A lone tryptophan marks the site, sitting on one of two helices that present a hydrophobic patch rimmed with charged residues. The target is an acylphosphatase from Chitinophaga, and the binder is an antibody Fv.

Target sequence: MATNSIVHNKILVKGLVQGVGYRANAKHVADLLGVQGSVKNLSDGSVTIVAEATAEVMETFLKWCRNGPSPAEVREMVVVPGDVQHLKDFLILH

Starting Fv: VH: EVQLVESGGGLVQPGRSLRLSCAASGFTISSAATNWVRQAPGKGLEWVSGIQGNSGYTSYADSVQGRFTISRDNGKNSLYLQMNSLRAEDTALYFCAKGGIGGNLLGGMDVWGQGTMVTVSS VL: QSELTQPRSVSGSPGQSVTISCTGSSSNIGLSNFVHWYQQHPGKAPKLLISGFNLRPSGVPDRFSGSKSGNTASLTISGLQAEDEADYYCQSLDVSLNSLVFGTGTDVTVL

The two are predicted to dock like this:
Amino acid sequence: MATNSIVHNKILVKGLVQGVGYRANAKHVADLLGVQGSVKNLSDGSVTIVAEATAEVMETFLKWCRNGPSPAEVREMVVVPGDVQHLKDFLILH
Amino acid sequence: EVQLVESGGGLVQPGRSLRLSCAASGFTISSAATNWVRQAPGKGLEWVSGIQGNSGYTSYADSVQGRFTISRDNGKNSLYLQMNSLRAEDTALYFCAKGGIGGNLLGGMDVWGQGTMVTVSS
Amino acid sequence: QSELTQPRSVSGSPGQSVTISCTGSSSNIGLSNFVHWYQQHPGKAPKLLISGFNLRPSGVPDRFSGSKSGNTASLTISGLQAEDEADYYCQSLDVSLNSLVFGTGTDVTVL
């Protein structure tokens, strides 16, 4: 029996990750998996993601983030846990 | 007792529309993910569409995207499938199925209806 | 259309074990443990047999078990009984298709 407690991660994704459909696909995947949070392009060319989900759903989401959509080339991914904020929906931020 | 009962199937000509209904009892429709799954005669199961619990997020198989619309009416505790531009290959027994607790599409479909038959033929 | 490959049929004698494979890709089976198994007798609705969290719903015997390695999930039926004669389907999430996907189905025959 596994707990259904929510975990919170901030995820920084570096590489060829902007202009390749990363944010739109991250939203589709997050919505399908039931991940709450947001995704945003940063001025240095990286993508930052905030995600909240159960541990097993989070593990699945992180596996996707490491690869991204087909045109993306993820060179580095840093995951930092944080306090649960009970986020609603998964939003593309600008 | 959790139950799902489909209705609205029938014989239709290609290009026409049909609306399927699924009446839920024993649970609140918005508390769980609900799905339409079809099975052509003598063939396997094909997932058609699903709607997540509280969020209402909808997803569709590529074969029906743009032609079918899943929806629900919480007041009637019912799930619907609006099927437009029907094709012969849409001929199947259509099941309504409830996903597991948690409101997302990831859980196994633990309650199924008995299906309603849709035949698309000239 | 189904994206997960299963053998068309398997057979065994009563009391023996049979194993049904379900092969997918890194976008479905290889991505997560959310792989489910369903049993379908002729003329009946499918029944959830194994959930991806290795849970048997109430009433499912412990002779049904699931496993997963890489892009392949497996259902094992030990102590095969006549009532196990049915069609069996695996099912997974597929993130590249933004959908749920079923396996092609396996007809189990008890000899």
């Amino acid at each position: 029996m596994a707990t259904n407690s929510i975990v919170h991660n901030k995820i920084l994704v570096k590489g060829l990750v902007q202009g390749v459909g990363y944010r739109a696909n991250a939203k589709h995947v997050a919505d399908l998996l039931g991940v709450q949070g947001s995704v945003k392009n940063l001025s240095d060319g990286s993508v930052t993601i905030v995600a909240e989900a159960t541990a097993e759903v989070m593990e699945t989401f992180l596996k996707w983030c490491r690869n991204g959509p087909s045109p993306a080339e993820v060179r580095e991914m840093v995951v930092v846990p944080g306090d649960v904020q009970h986020l609603k929906d998964f939003l593309i931020l600008h | 007792e959790v139950q799902l009962v489909e209705s609205g199937g029938g014989l239709v000509q290609p290009g026409r529309s049909l609306r399927l209904s699924c009446a839920a009892s024993g649970f609140t429709i918005s508390s769980a993910a609900t799905n339409w799954v079809r099975q052509a005669p003598g063939k396997g199961l094909e997932w058609v569409s699903g709607i997540q619990g509280n969020s209402g997020y909808t997803s569709y198989a590529d074969s029906v995207q743009g032609r079918f619309t899943i929806s629900r009416d919480n007041g009637k505790n019912s799930l619907y499938l609006q099927m437009n531009s029907l094709r012969a290959e849409d001929t199947a027994l259509y099941f309504c199925a409830k996903g597991g607790i948690g409101g997302n599409l990831l859980g196994g479909m633990d309650v199924w209806g008995q299906g309603t038959m849709v035949t698309v033929s000239s | 259309q189904s994206e997960l490959t299963q053998p068309r049929s398997v057979s065994g004698s009563p009391g023996q074990s049979v194993t049904i494979s379900c092969t997918g890709s890194s976008s479905n089976i290889g991505l997560s443990n959310f792989v489910h198994w369903y049993q379908q007798h002729p003329g009946k609705a499918p029944k959830l047999l194994i959930s991806g969290f290795n849970l048997r719903p109430s009433g499912v015997p412990d002779r049904f078990s699931g496993s997963k390695s890489g892009n392949t999930a497996s259902l094992t039926i030990s102590g095969l009984q006549a009532e196990d004669e049915a069609d069996y389907y695996c099912q997974s999430l597929d993130v590249s298709l933004n959908s749920l996907v079923f396996g092609t189905g396996t007809d189990v025959t008890v000899l």

Every structure and binding outcome here is computed rather than measured. Binder residues carry H: or L: for the heavy or light chain, numbered sequentially along each; target residues have no prefix. Each round is compared with the baseline, the best design so far.

## Round 1: H:Tyr57 and L:Asn33

We begin with phenylalanine in place of H:Tyr57 and aspartate in place of L:Asn33, and predicted binding is about as tight as the baseline's. The ring still rests on Asp31 and Leu32, so its hydroxyl looks dispensable. The aspartate puts a like charge near Glu56, which the asparagine only grazed, while L:Asn98 gains a hydrogen bond to His28. Neither mutation is kept.

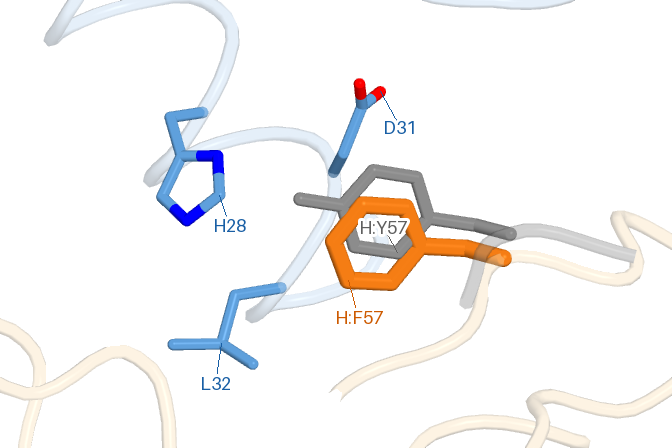
Phenylalanine in place of H:Tyr57 beside His28, Asp31 and Leu32, with the old side chain gray, the new one orange and target residues blue. These views use one predicted model apiece and draw its polar contacts as dashes; the description keeps to bonds found in a majority of the models.

## Round 2: L:Leu31 and L:Phe53

Serine in place of L:Leu31 and asparagine in place of L:Phe53 would seem to leave predicted affinity far lower. The leucine lay against Thr60 and Lys63, the phenylalanine against Glu56. Smaller polar groups plausibly forfeit that packing, but the variant cannot be placed reliably, and the baseline stands.

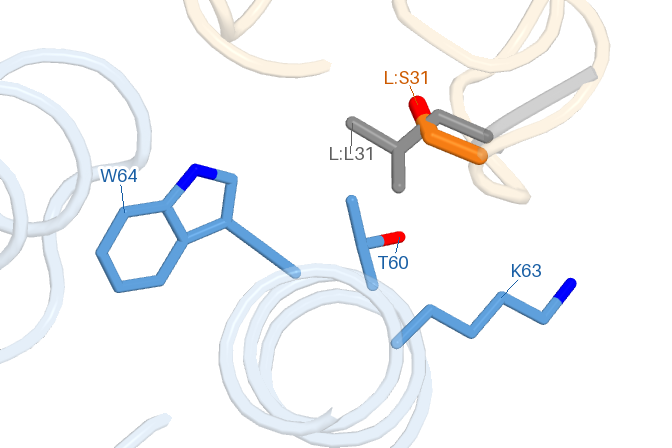
Serine in place of L:Leu31, laid onto the earlier pose, with Thr60, Lys63 and Trp64.

## Round 3: H:Gln52 and L:Leu93

Histidine in place of H:Gln52, with phenylalanine in place of L:Leu93, greatly weakens modelled binding. The glutamine hydrogen-bonded to the backbone of Asp31 and Leu32, and the leucine met Leu32 and Leu33. Rigid rings may fit poorly at either position, though no trustworthy pose emerges to check. Both are dropped.

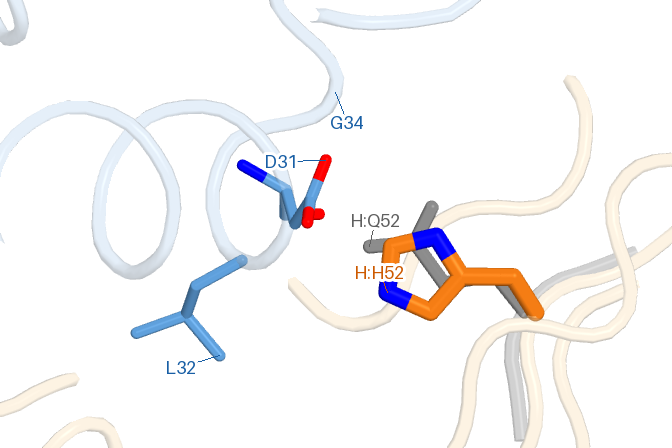
Histidine in place of H:Gln52, laid onto the earlier pose, with Asp31, Leu32 and Gly34.

## Round 4: H:Tyr57 and L:Asn98

Given arginine in place of H:Tyr57 and glycine in place of L:Asn98, the Fv is expected to bind more strongly. Arginine keeps the tyrosine's packing against Asp31 and adds a salt bridge to it, although both this position and L:Leu93 let go of Leu32. The glycine, like the asparagine, only brushes His28 and Leu32. Charge pairing is a tempting explanation, but this round cannot divide the credit. Both mutations enter the baseline.

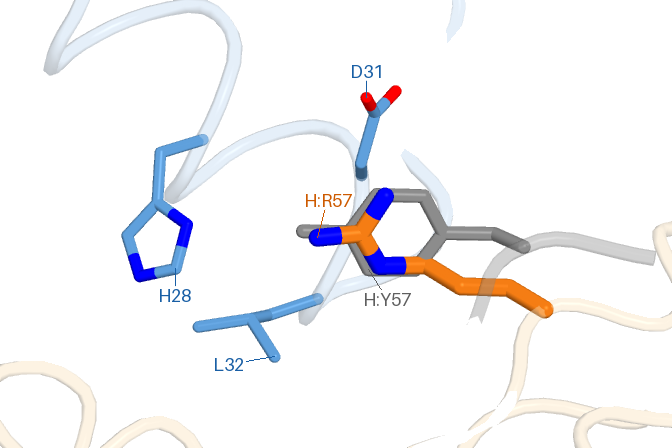
Arginine in place of H:Tyr57, with His28, Asp31 and Leu32.

## Round 5: L:Ser99

With glycine in place of L:Ser99, computed binding comes out about equal to the baseline. The serine had no lasting contact; the glycine skims Leu32, and L:Leu93 regains its packing there. These shifts apparently matter little, and serine stays.

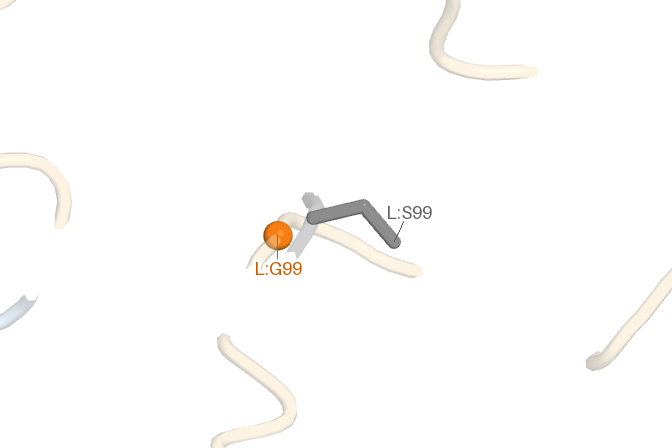
Glycine in place of L:Ser99, with no target residue near enough to draw.

## Round 6: H:Gln52 and L:Phe34

With lysine in place of H:Gln52 and asparagine in place of L:Phe34, the predicted hold loosens sharply. Lysine lacks the amide that bonded to the target's backbone, and asparagine is a poor substitute for a ring covering Glu56 and Val57. Either loss could explain why no convincing complex forms. Neither mutation is kept.

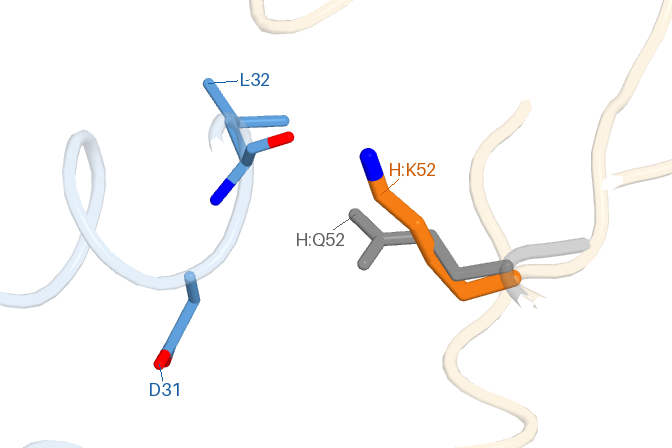
Lysine in place of H:Gln52, laid onto the earlier pose, with Asp31 and Leu32.

## Round 7: L:Ser32

Here it is threonine in place of L:Ser32, and the result is a tighter predicted binder than the baseline. Serine simply leaned on Thr60, whereas threonine also hydrogen-bonds to it, perhaps because the added methyl helps orient the hydroxyl. The threonine is carried forward.

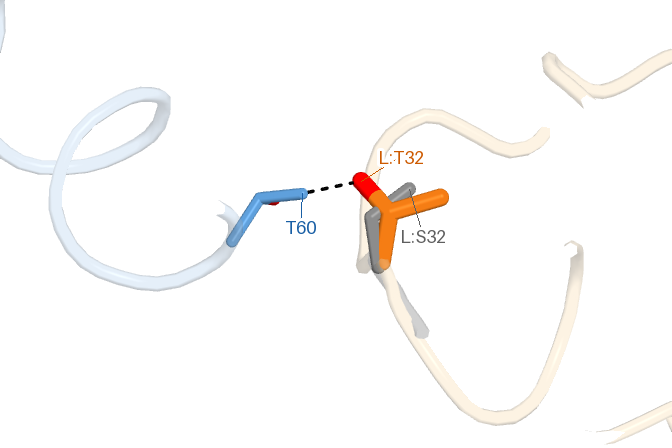
Threonine in place of L:Ser32, with Thr60.

## Round 8: H:Arg57

It would seem that alanine in place of H:Arg57 leaves computed affinity lower. In the current baseline, arginine forms salt bridges with Asp31 and Asp89 despite the nearby positive charge of Lys27. Alanine makes no persistent contact, which suggests that the long cationic side chain earns its place. Arginine stays.

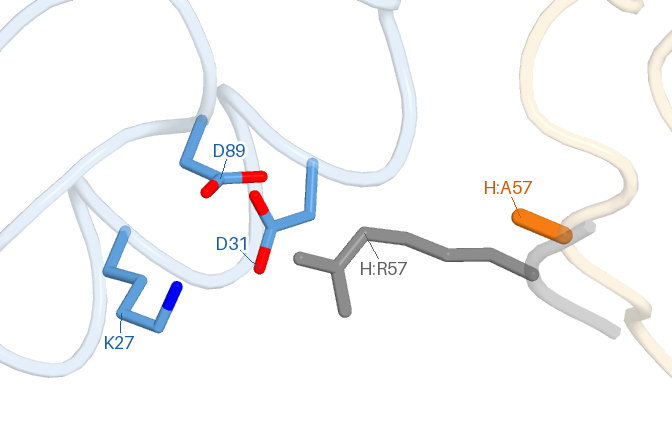
Alanine in place of H:Arg57, with Lys27, Asp31 and Asp89.

## Round 9: H:Arg57 and H:Leu106

Tyrosine in place of H:Arg57, with alanine in place of H:Leu106, weakens predicted binding. Tyrosine returns to Asp31 and Leu32 without the salt bridges, and alanine gives up the leucine's contact with Leu33 and Val57. L:Leu93 picks up Leu33, apparently too little to compensate. The baseline is unchanged.

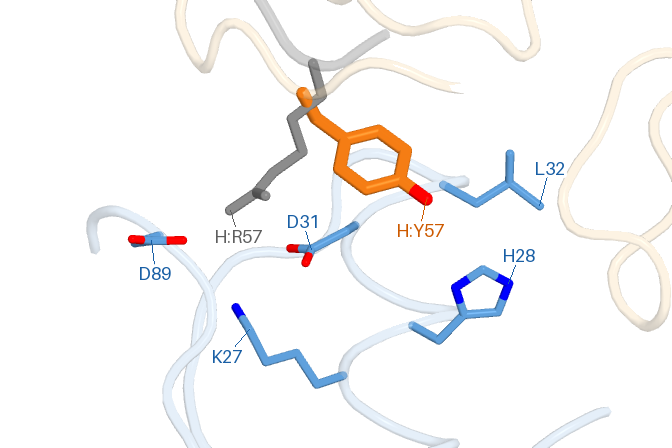
Tyrosine in place of H:Arg57, with Lys27, His28, Asp31, Leu32 and Asp89.

## Round 10: L:Thr32 and L:Phe34

If the Fv takes glutamate in place of L:Thr32 and isoleucine in place of L:Phe34, it is predicted to bind far less strongly. The old residues engaged Thr60, Glu56 and Val57, and the new ones cannot be located with confidence. I suspect an unwelcome charge near Glu56, the loss of the flat ring, or both. The pair is discarded.

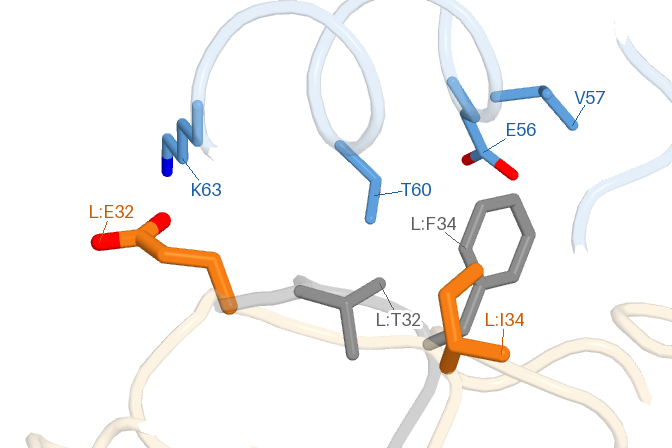
Glutamate in place of L:Thr32 and isoleucine in place of L:Phe34, with Glu56, Val57, Thr60 and Lys63.

## Round 11: H:Asn104 and L:Gly98

With leucine in place of H:Asn104 and valine in place of L:Gly98, modelled binding comes out much weaker. Leucine's side chain cannot reproduce the asparagine's hydrogen bond to the Leu33 backbone, and valine may crowd the spot where glycine grazed Leu32. Without a dependable pose, both ideas are conjecture. The baseline stands.

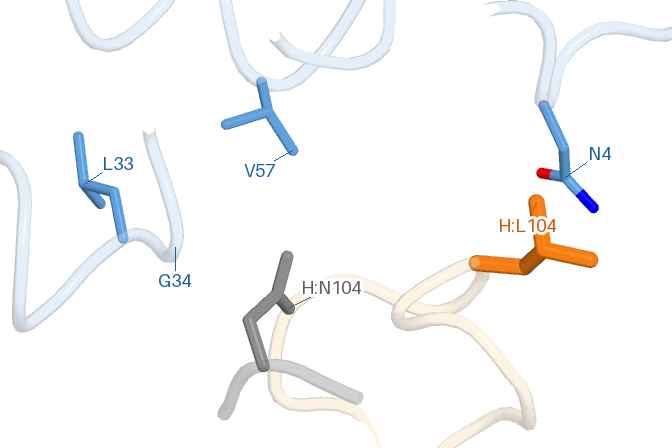
Leucine in place of H:Asn104, laid onto the earlier pose, with Asn4, Leu33, Gly34 and Val57.

## Round 12: H:Leu106 and L:Asn33

Once arginine is in place of H:Leu106 and aspartate in place of L:Asn33, the computed hold loosens greatly. No reliable complex emerges, and neither is kept. The asparagine only skimmed Glu59 and Thr60, and aspartate was tolerated in round 1, so suspicion falls more on pushing a charge against hydrophobic Leu33 and Val57.

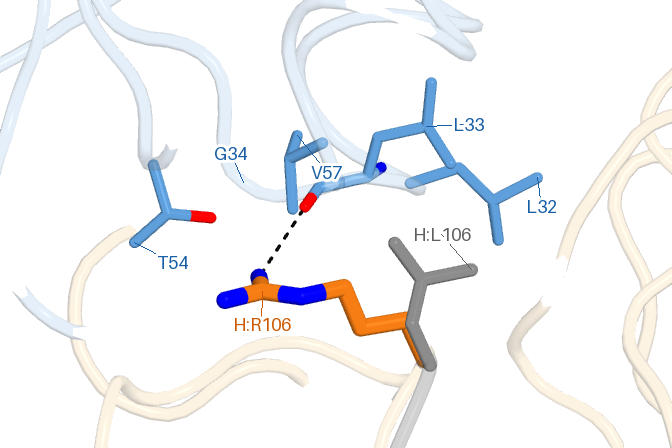
Arginine in place of H:Leu106, with Leu32, Leu33, Gly34, Thr54 and Val57.

## Round 13: L:Leu31

Now it is valine in place of L:Leu31, and predicted binding is about as tight as the baseline's. The shorter residue keeps Thr60 and Lys63, loses Trp64 and adds a backbone hydrogen bond to Thr60. Elsewhere, H:Arg57 leaves Lys27 and bonds to the Val35 backbone, while H:Leu106 loses Val57 and L:Gly30 its bond to Lys63. The trades seem to cancel, and leucine stays.

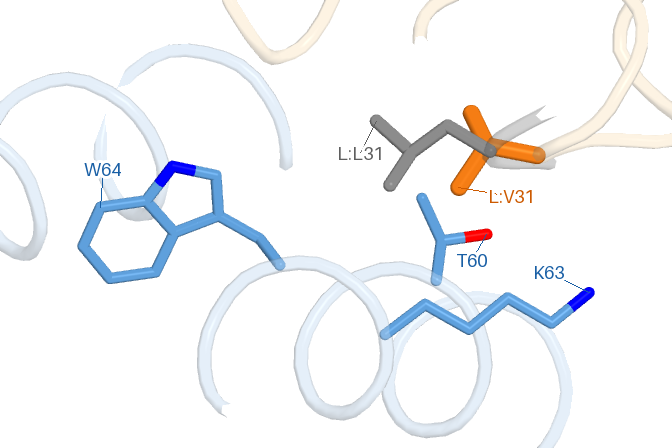
Valine in place of L:Leu31, with Thr60, Lys63 and Trp64.

## Round 14: H:Gln52 and L:Leu93

Asparagine in place of H:Gln52 and phenylalanine in place of L:Leu93 appear to leave modelled affinity far lower. The shorter amide may not reach the backbone of Asp31 and Leu32, or the ring, shared with round 3, may be too bulky against Leu32. The pose is too uncertain to tell, and both are dropped.

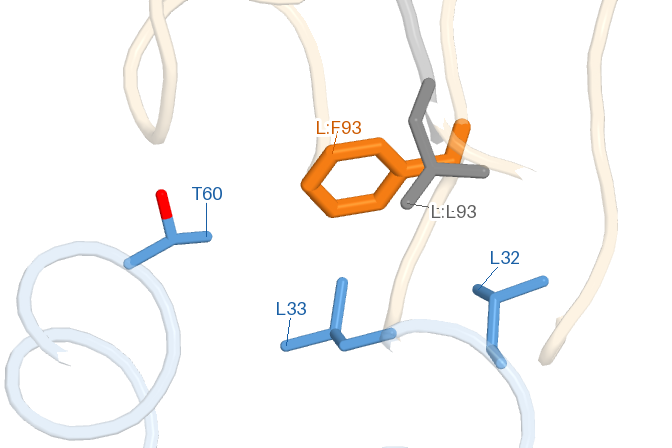
Phenylalanine in place of L:Leu93, with Leu32, Leu33 and Thr60.

## Round 15: H:Asn104 and L:Leu31

Glycine in place of H:Asn104, with valine in place of L:Leu31, strengthens predicted binding. Glycine surrenders the hydrogen bond to Leu33, and valine again holds Thr60 and Lys63, with the same losses as in round 13. H:Arg57 again bonds to Val35, but now also lies against Gly34 and hydrogen-bonds to Gln36. Since valine alone was neutral, the glycine probably matters, by itself or in combination, perhaps by letting the heavy chain settle closer. Both join the baseline.

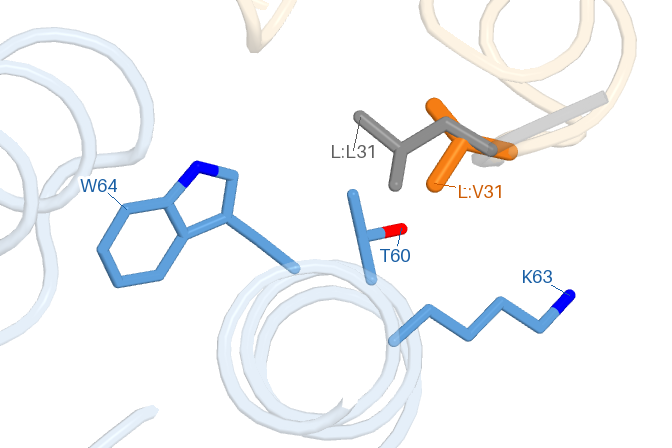
Valine in place of L:Leu31, beside Thr60, Lys63 and Trp64.

## Round 16: L:Gly98

If asparagine returns in place of L:Gly98, the Fv is expected to bind far less strongly. It presses on His28, which glycine merely brushed. H:Arg57 loses its packing on Asp89 and L:Leu100 on Leu32, yet H:Leu106, L:Thr32 and L:Leu93 regain contacts, so contacts alone do not explain so large a drop. The loop may need glycine's small size or backbone freedom, which would also fit rounds 4 and 11. Glycine stays.

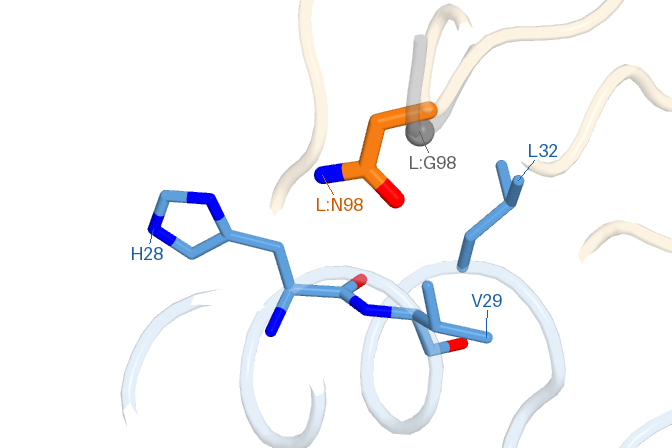
Asparagine in place of L:Gly98, with His28, Val29 and Leu32.

## What the target wants

The best design is that of round 15, carrying H:Arg57, H:Gly104, L:Val31, L:Thr32 and L:Gly98. Its predicted binding is far better than the starting Fv's, although the modelled interface is only moderately confident.

Final Fv: VH: EVQLVESGGGLVQPGRSLRLSCAASGFTISSAATNWVRQAPGKGLEWVSGIQGNSGRTSYADSVQGRFTISRDNGKNSLYLQMNSLRAEDTALYFCAKGGIGGGLLGGMDVWGQGTMVTVSS VL: QSELTQPRSVSGSPGQSVTISCTGSSSNIGVTNFVHWYQQHPGKAPKLLISGFNLRPSGVPDRFSGSKSGNTASLTISGLQAEDEADYYCQSLDVSLGSLVFGTGTDVTVL

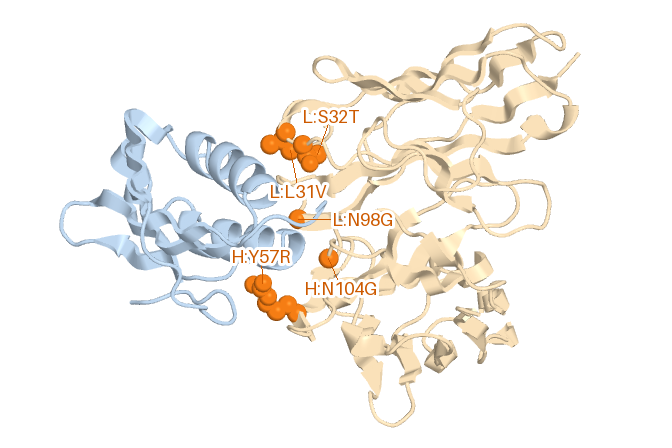
The final complex, with the target pale blue, the binder pale orange and side chains that differ from the start as orange spheres.

On the polar rim, the predictions favor H:Arg57, long and cationic enough to pair with Asp31 and Asp89, alongside the amide of H:Gln52 on the backbone of Asp31 and Leu32. Over the helices they favor hydrophobic cover: H:Leu106 and L:Leu93 on Leu33, L:Leu100 on Leu32, L:Val95 on Val29 and Trp64, L:Val31 on Thr60 and Lys63, and aromatic L:Phe34 on Glu56 and Val57. They also prefer L:Thr32 to serine, though its bond to Thr60 does not persist in the final model.

Small residues count too, clearly at L:Gly98 and probably at H:Gly104. The predictions argue against adding a side chain at L:Gly98 or truncating H:Arg57. More tentatively, because those mutations came in pairs, they discourage replacing H:Gln52 or L:Phe34, enlarging L:Leu93, and putting polar or charged residues where hydrophobic side chains meet the helices.